Target, 5-carboxymethyl-2-hydroxymuconate Delta-isomerase from Acinetobacter: MPHIIVEQSANLKNIDAIDLLTELNHALFASGSVAHIDEIKSRLRIDDDFVIGSGNHHQAYIHVKIHLLSGRTFEQKQKISECVMQRLKQYKFFNADQLELQLCVELIEMDREFYIKTKLNLN

Starting binder, a nanobody: QVQLQESGGGLVEAGGSLRLSCLGSGLISSFSVMGWFRQAPGKEREFVASIIKSSGRTNYADSVKGRFTISRDNAKNTVYLQMSSLKPEDTAVYYCAGNRGFDDPVWGQGTQVTVSS

Computed backbone of the complex, before any changes:
């Protein structure tokens, strides 16, 4: 039941969200800890209002939050985060930039007792 | 790998209009982002405009906002740059480029635009 939430600073133009999110889903799936790729739901949010430090640098960020149900080992969680980070590092920006980019990946466990999912067929 | 070829450059008077075209030798839908850069003599190449495949979102350099419009026609396998209210400082070689998000960009050979005062 993984969720990927990507938050980026708005000064990163030219990210194709579908292309990026699709590849991050595949990276998470390839880590071997998810039974079906269709369980991974991902989205990208652009932070129009952002500050890094004191705001006096040409800086940007991409922050990936991976929400997983609890129960995986430390090694499984470490592999997931590393696989996603390695794929993220391979992204090629269209506009040659003068930005210093911070890439951040964090993994957040969801308590199984407080997570509910169901499927509905609409129409 | 898709090759890109620009056309539509030429000499135009200040205040005039010009449309550049960028034709792919293979499907440009393989690129997640396409766009235009320009290089004036003695200057570094600079970003002009881009269009994102999935969203259709466009981005422009501040120097061209409101004057230039990028568009994509996948059926004709072409990206366009409509330029209006041209200024002498728009004089440059204009390059089309495209990439997939995880690949290095592919560049066209360039087309000269000269804006006379």
């Amino acid at each position: 039941m993984p969720h990927i939430i990507v938050e980026q600073s708005a000064n990163l133009k030219n990210i194709d969200a579908i292309d990026l999110l699709t590849e991050l889903n595949h990276a998470l799936f390839a880590s071997g800890s998810v039974a079906h790729i269709d369980e991974i739901k991902s989205r990208l949010r652009i932070d129009d209002d952002f500050v890094i430090g004191s705001g006096n640098h040409h800086q940007a960020y991409i922050h990936v939050k991976i929400h997983l149900l609890s129960g995986r080992t430390f090694e499984q969680k470490q592999k997931i985060s590393e696989c996603v980070m390695q794929r993220l590092k391979q992204y090629k920006f269209f506009n040659a930039d003068q930005l210093e980019l911070q890439l951040c990946v964090e993994l957040i466990e969801m308590d199984r007792e407080f997570y509910i999912k169901t499927k509905l067929n609409l129409n | 790998q898709v090759q890109l070829q620009e056309s539509g450059g030429g000499l135009v008077e200040a205040g005039g209009s010009l449309r550049l075209s960028c034709l792919g030798s293979g499907l440009i839908s393989s690129f997640s982002v396409m766009g235009w850069f320009r290089q004036a003599p003695g200057k570094e190449r600079e970003f002009v405009a881009s269009i994102i495949k999935s969203s259709g979102r466009t981005n422009y350099a501040d120097s061209v906002k409101g004057r230039f419009t990028i568009s994509r026609d996948n059926a004709k396998n072409t990206v366009y740059l409509q330029m209006s209210s041209l200024k002498p400082e728009d004089t440059a070689v204009y390059y089309c480029a495209g990439n997939r998000g995880f690949d290095d960009p592919v560049w066209g050979q360039g087309t000269q635009v000269t804006v006379s005062s």

The site combines target helix residues, including Asp19, Leu20 and Glu23, with loop residues in the stretches Lys13–Asp16 and Tyr91–Asn95. Numbering is sequential along each chain, without an antibody scheme. All structures and outcomes here come from computation, not measurement.

## Mutant 1: S54V and R100P

With S54V and R100P, the binder's predicted hold on the target loosens sharply. No reliable pose emerges. Valine lacks the hydroxyl that CDR2 Ser54 offers target Asp16, while proline may distort CDR3, so either swap could be responsible. The starting binder remains the working design.

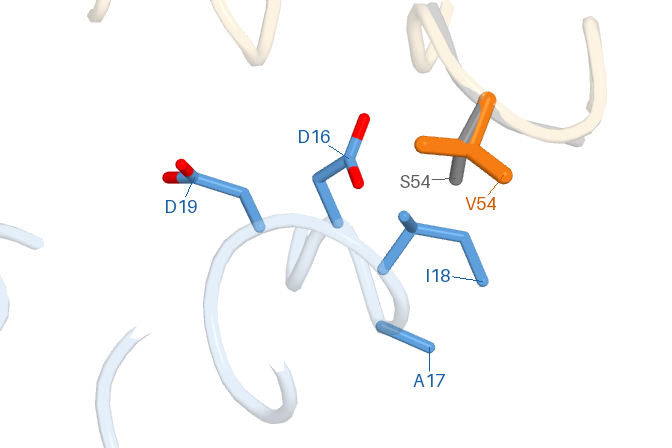
S54V overlaid on the earlier pose near target Asp16 and Ile18, with the old side chain gray, the new one orange and target residues blue. Dashes in these pictures mark polar contacts in a single prediction; the discussion ignores those that don't recur across predictions.

## Mutant 2: G35S and F102Y

The predicted effect of G35S and F102Y is much weaker binding. The binder's placement becomes uncertain. CDR1 Gly35 only grazes target Phe94, whereas CDR3 Phe102 lies against target Leu20, Glu23, Arg87, Gln90 and Tyr91, where an added hydroxyl may not fit.

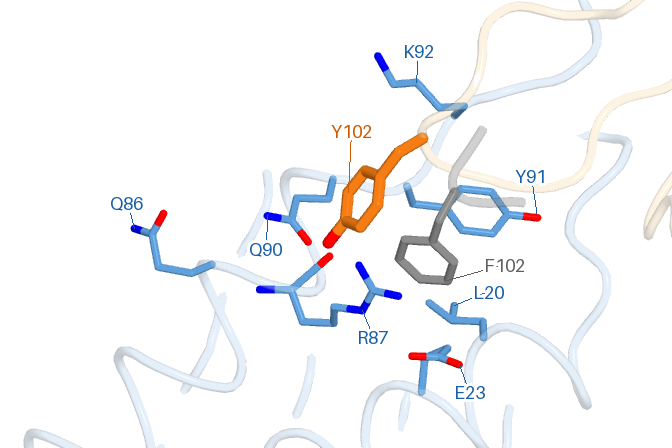
F102Y overlaid on the earlier pose near target Leu20, Glu23 and Tyr91.

## Mutant 3: S50Y and N59Y

When S50Y and N59Y enter the working design, predicted binding declines steeply. Both original CDR2 residues hydrogen-bond to target Asn14. Two large rings could crowd out these bonds, although the modelled complex is too uncertain to show this.

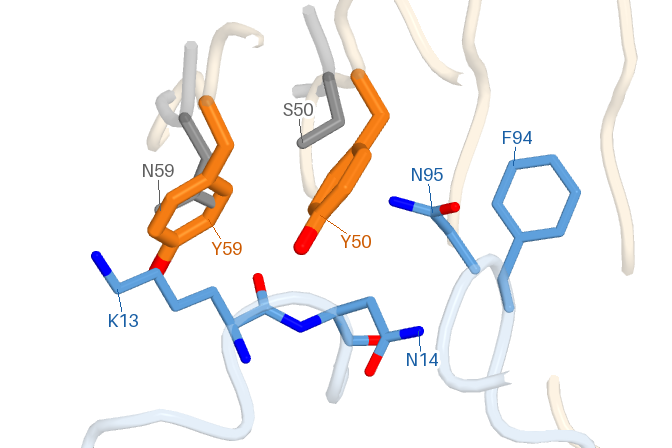
S50Y and N59Y near target Lys13, Asn14 and Phe94.

## Mutant 4: S32H and V33Q

With S32H and V33Q, the modelled hold loosens. Both CDR1 positions keep their neighbors: target Asp16 and Asp19 for His32, Asn14 and Phe94 for Gln33. Gln33 adds a hydrogen bond to target Tyr91, and binder Phe102 reaches Asp19, but binder Asn99 loses its bond to the target Lys92 backbone. That loss may outweigh the gains.

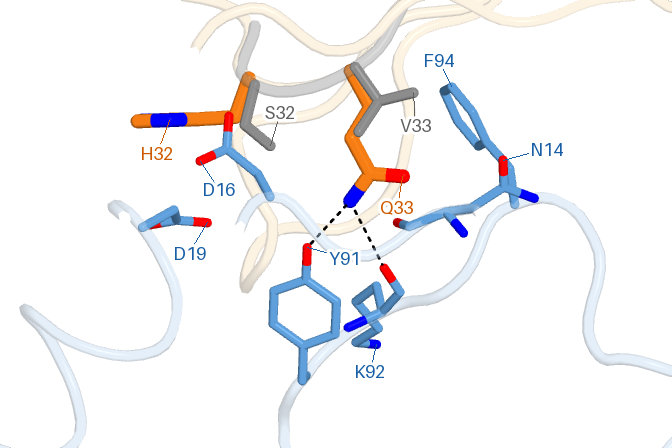
V33Q and S32H near target Asp16, Asp19, Tyr91 and Phe94.

## Mutant 5: R57W and N99V

R57W and N99V together are expected to make binding far weaker. No dependable pose is found. CDR2 Arg57 merely brushes target Ile46, while CDR3 Asn99 touches target Phe94 and bonds to the Lys92 backbone. Valine's side chain cannot supply that bond, though the bulky tryptophan may also contribute.

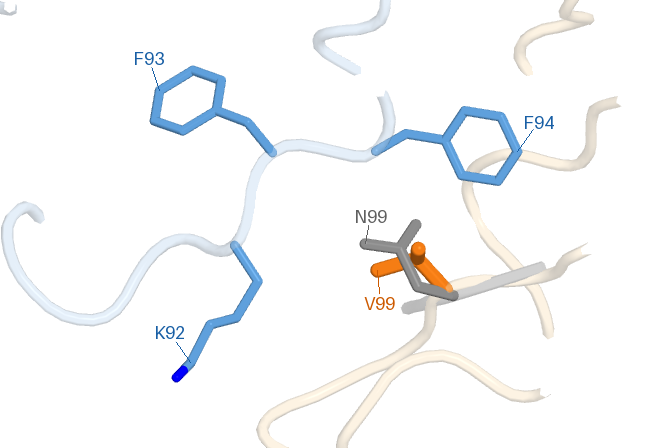
N99V overlaid on the earlier pose near target Lys92, Phe93 and Phe94.

## Mutant 6: S32T and D104Y

When S32T and D104Y are introduced, predicted binding declines. Thr32 keeps serine's contacts with target Asp16 and Asp19. In CDR3, Tyr104 rests against target Lys92 but cannot form aspartate's salt bridge, so the missing charge is the likelier cost.

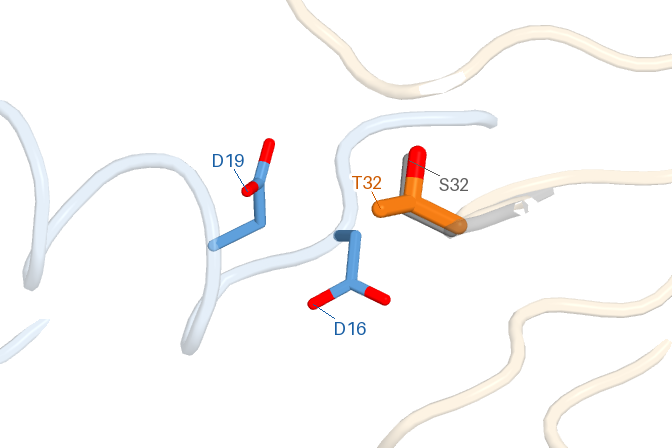
S32T beside target Asp16 and Asp19.

## Mutant 7: I52T and S54I

With I52T and S54I, the computed hold loosens greatly. The pose becomes unreliable. Threonine offers less surface than CDR2 Ile52 does to target Asn14 and Asp16, and isoleucine at 54 removes a hydrogen-bonding partner for Asp16. Both changes could matter.

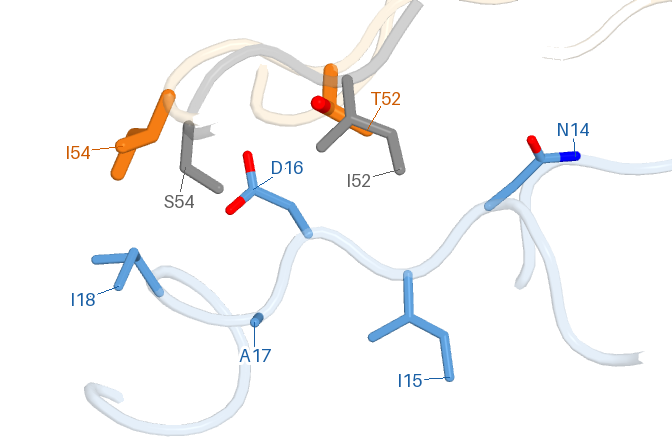
S54I and I52T near target Asn14, Asp16 and Ile18.

## Mutant 8: M34W and G101V

The predicted effect of M34W and G101V is stronger binding. In CDR1, Trp34 only skims target Phe94, as methionine does. In CDR3, Val101 retains glycine's backbone bond with target Lys92, adds a backbone hydrogen bond to Asp19, and nestles against Asp19, Leu20 and Tyr91. Filling this partly hydrophobic space plausibly helps, although the swaps are not tested separately. This mutant becomes the working design.

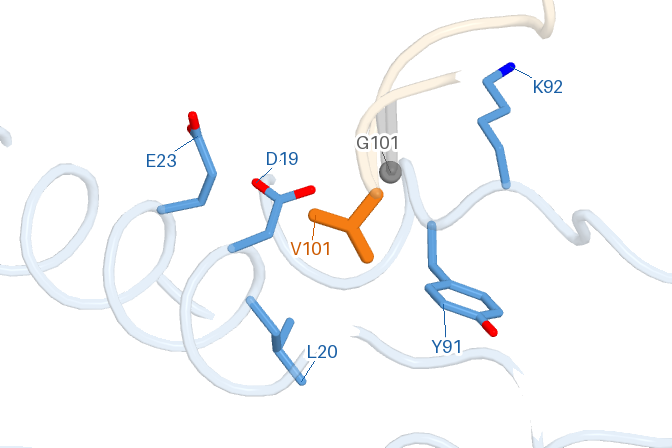
G101V among target Asp19, Leu20, Tyr91 and Lys92.

## Mutant 9: I52P and N99K

When I52P and N99K are added, predicted binding falls steeply. Pro52 keeps target Asp16 but gives up isoleucine's contacts with Asn14 and Ile15. Lys99 bonds to the target Lys92 backbone and lies along Lys92–Phe94, where Asn99 now makes only slight contact.

Binder Lys53 gains a salt bridge to target Asp19, and binder Ser55 engages Ala17 and Ile18. However, binder Ser32 leaves Asp16 and Asp19, and Ser54 leaves Ile18. The pattern suggests an unfavorable shift of CDR2.

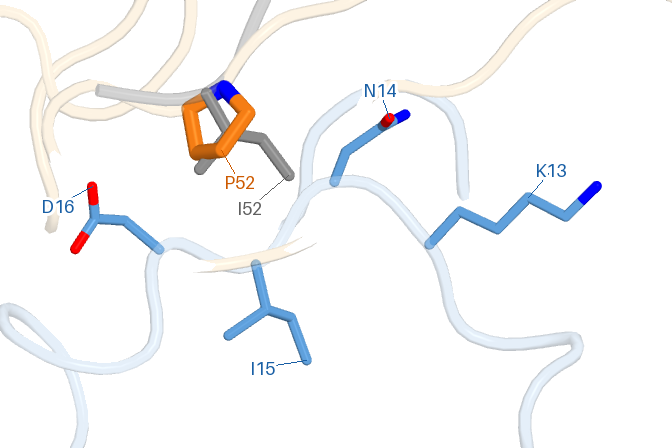
I52P beside target Asn14, Ile15 and Asp16.

## Mutant 10: R100S and F102R

With R100S and F102R, the predicted hold becomes much looser. No trustworthy pose results. In the working design, binder Arg100 forms salt bridges with target Asp19 and Glu23, which serine cannot replace. Arg102 also brings positive charge to a partly hydrophobic patch beside target Arg87, a possible second penalty.

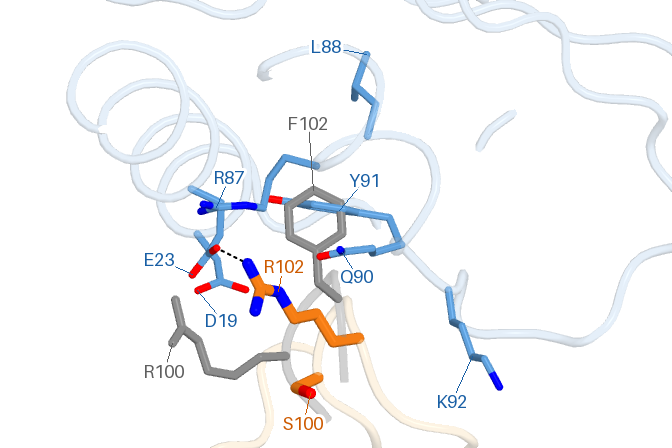
F102R and R100S near target Asp19, Glu23, Arg87 and Tyr91.

## Mutant 11: S54Y and N59G

The expected effect of S54Y and N59G is far weaker binding. The binder cannot be placed reliably. Tyrosine has a hydroxyl, but probably holds it too far out to mimic serine at target Asp16. Glycine removes the side chain that touches target Lys13.

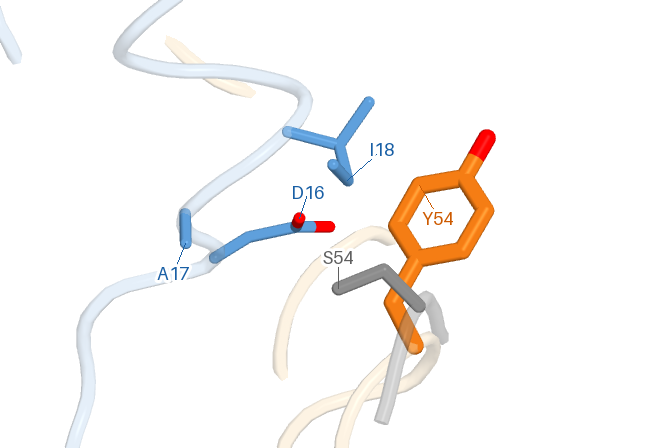
S54Y near target Asp16, Ala17 and Ile18.

## Mutant 12: S50D and F102Y

When S50D and F102Y are introduced, modelled binding declines sharply. The pose is again uncertain. Aspartate puts a charge where binder Ser50 bonds to target Asn14 and touches hydrophobic Phe94, which may be costly. Tyr102 accompanies a second large drop, again without being isolated.

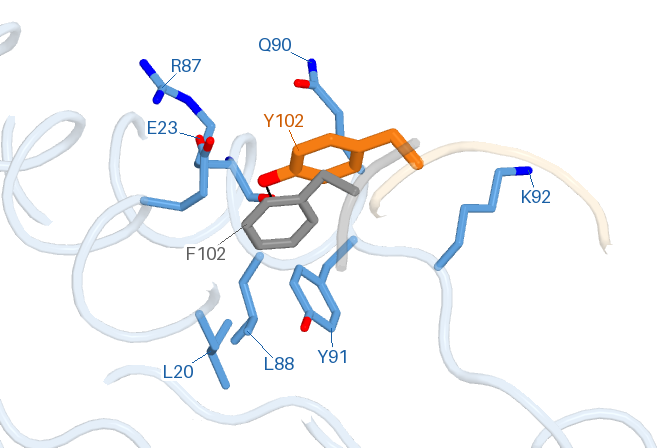
F102Y near target Leu20, Arg87, Leu88 and Tyr91.

## Mutant 13: G35S and V101A

With G35S and V101A, the computed hold loosens substantially. Ser35, like glycine, hardly meets target Phe94. Ala101 keeps the Lys92 backbone bond and still touches Asp19 and Tyr91, but loses Leu20 and the hydrogen bond to Asp19.

Binder Ser32 and Val33 lose target Asp19 and Phe94, respectively, while binder Lys53 and Trp107 pick up those same partners. Alanine may be too short to fill the space, though Ser35 could share responsibility.

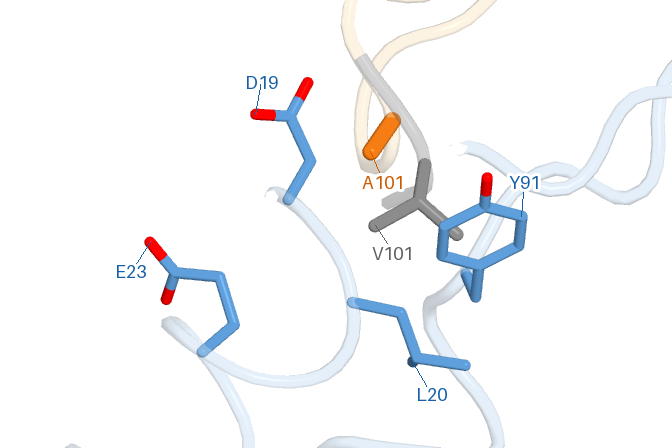
V101A near target Asp19, Leu20 and Tyr91.

## Mutant 14: V101L and F102L

V101L and F102L are predicted to make binding stronger. Leu101 loses the hydrogen bond to target Asp19, but keeps valine's packing and the Lys92 backbone bond while extending to Glu23. Leu102 touches only target Gln90 and Tyr91, giving up Leu20, Glu23, Arg87 and Leu88. Binder Lys53 gains a salt bridge to Asp19, and binder Asp104 settles against Lys92.

The pair may be complementary, with the smaller residue at 102 leaving room for the larger one at 101. This mutant becomes the working design.

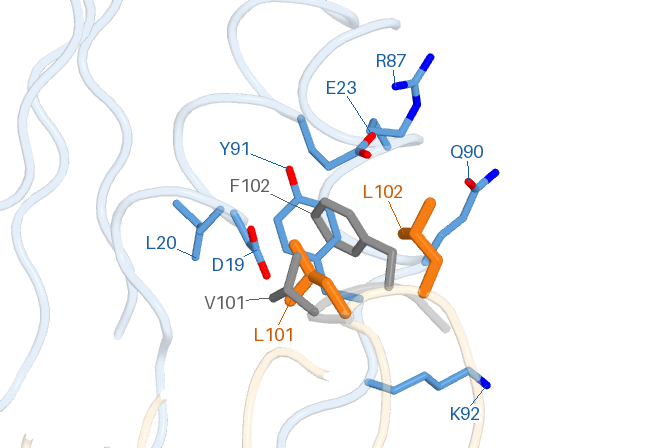
V101L and F102L near target Leu20, Glu23, Gln90 and Tyr91.

## Mutant 15: S50D and L101M

When S50D and L101M enter the working design, predicted binding drops heavily. No credible pose is obtained. Aspartate again replaces a neutral partner of target Asn14, and flexible methionine may fit against target Leu20 and Tyr91 less snugly than leucine. Their effects cannot be separated.

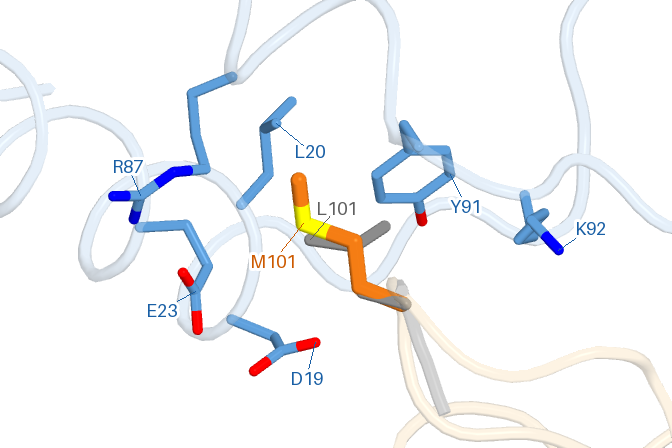
L101M near target Asp19, Leu20 and Tyr91.

## Mutant 16: S54T and L102F

With S54T and L102F, the modelled hold loosens considerably. Thr54 preserves serine's hydrogen bonds to target Asp16 and its contact with Ile18. Phe102 regains target Glu23 and Arg87, and binder Pro105 reaches Phe94, but binder Leu101 loses Leu20 and Asp104 no longer packs against Lys92.

Phenylalanine is compatible with glycine or valine at 101, so it may compete with leucine for space. Threonine's added methyl could also contribute; the contacts do not fully explain so large a drop.

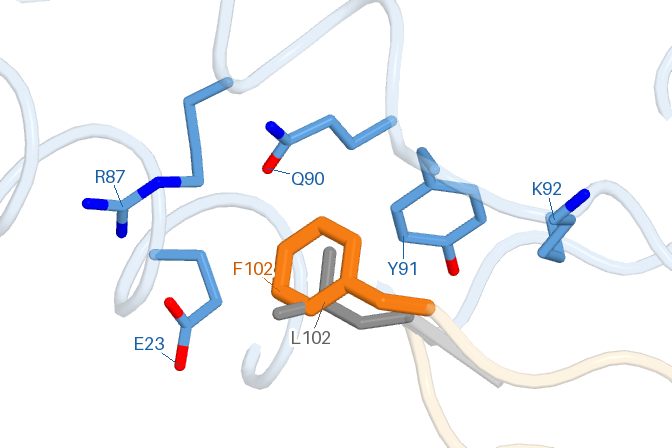
L102F near target Glu23, Arg87, Gln90 and Tyr91.

## Mutant 17: S50Y and L102Y

The computed effect of S50Y and L102Y is much weaker binding. The complex has no well-defined pose. Tyr50 may crowd target Asn14, and Tyr102 may fit poorly beside target Gln90 and Tyr91. Each has appeared before, only in strongly disfavored pairs.

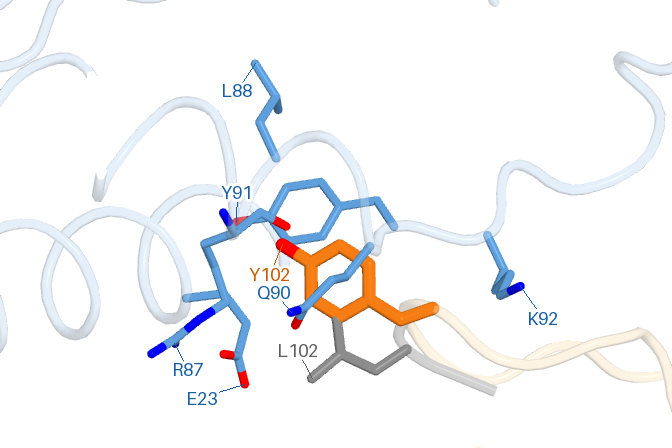
L102Y overlaid on the earlier pose near target Arg87, Gln90 and Tyr91.

## The resulting design

The best design is mutant 14: QVQLQESGGGLVEAGGSLRLSCLGSGLISSFSVWGWFRQAPGKEREFVASIIKSSGRTNYADSVKGRFTISRDNAKNTVYLQMSSLKPEDTAVYYCAGNRLLDDPVWGQGTQVTVSS

It carries M34W, G101L and F102L relative to the start. Its predicted binding is far better, and its interface is modelled with confidence.

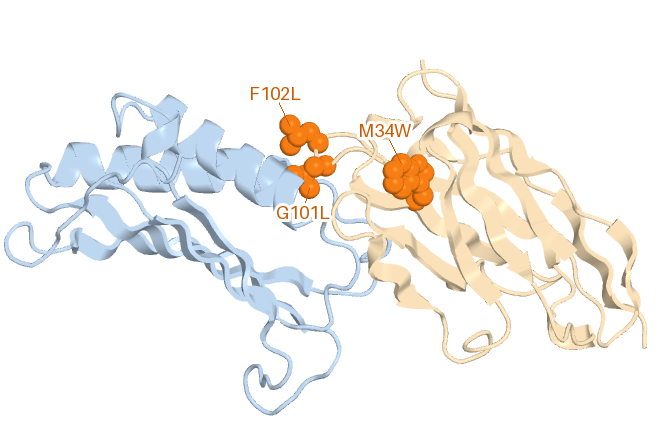
The final complex, with the target pale blue, the binder pale orange and the side chains that differ from the start as orange spheres.

## What the target wants

In CDR3, the predictions favor a branched hydrophobic residue at 101, covering target Leu20 and Tyr91 while its backbone bonds to Lys92. Leucines at both 101 and 102 give the best result. The predictions also favor retaining binder Asn99 and the negative charge of Asp104, both facing target Lys92, and Arg100 near the acidic Asp19 and Glu23.

In CDR2, they favor small, neutral hydroxyl side chains: Ser50 for target Asn14 and Ser54 for Asp16. Binder Ile52 packs between these partners, Lys53 pairs with target Asp19, and Asn59 touches Lys13. Elsewhere, binder Ser32 bonds to Asp19, while Val33, Phe37, Phe47 and Ala97 provide nonpolar cover for target Phe94 and Asn95.

The predictions argue against bulk or charge at binder position 50, anything larger than serine at 54, proline at 52 or 100, and tyrosine or arginine at 102. Because every mutant carries two swaps, these single-position preferences remain inferences.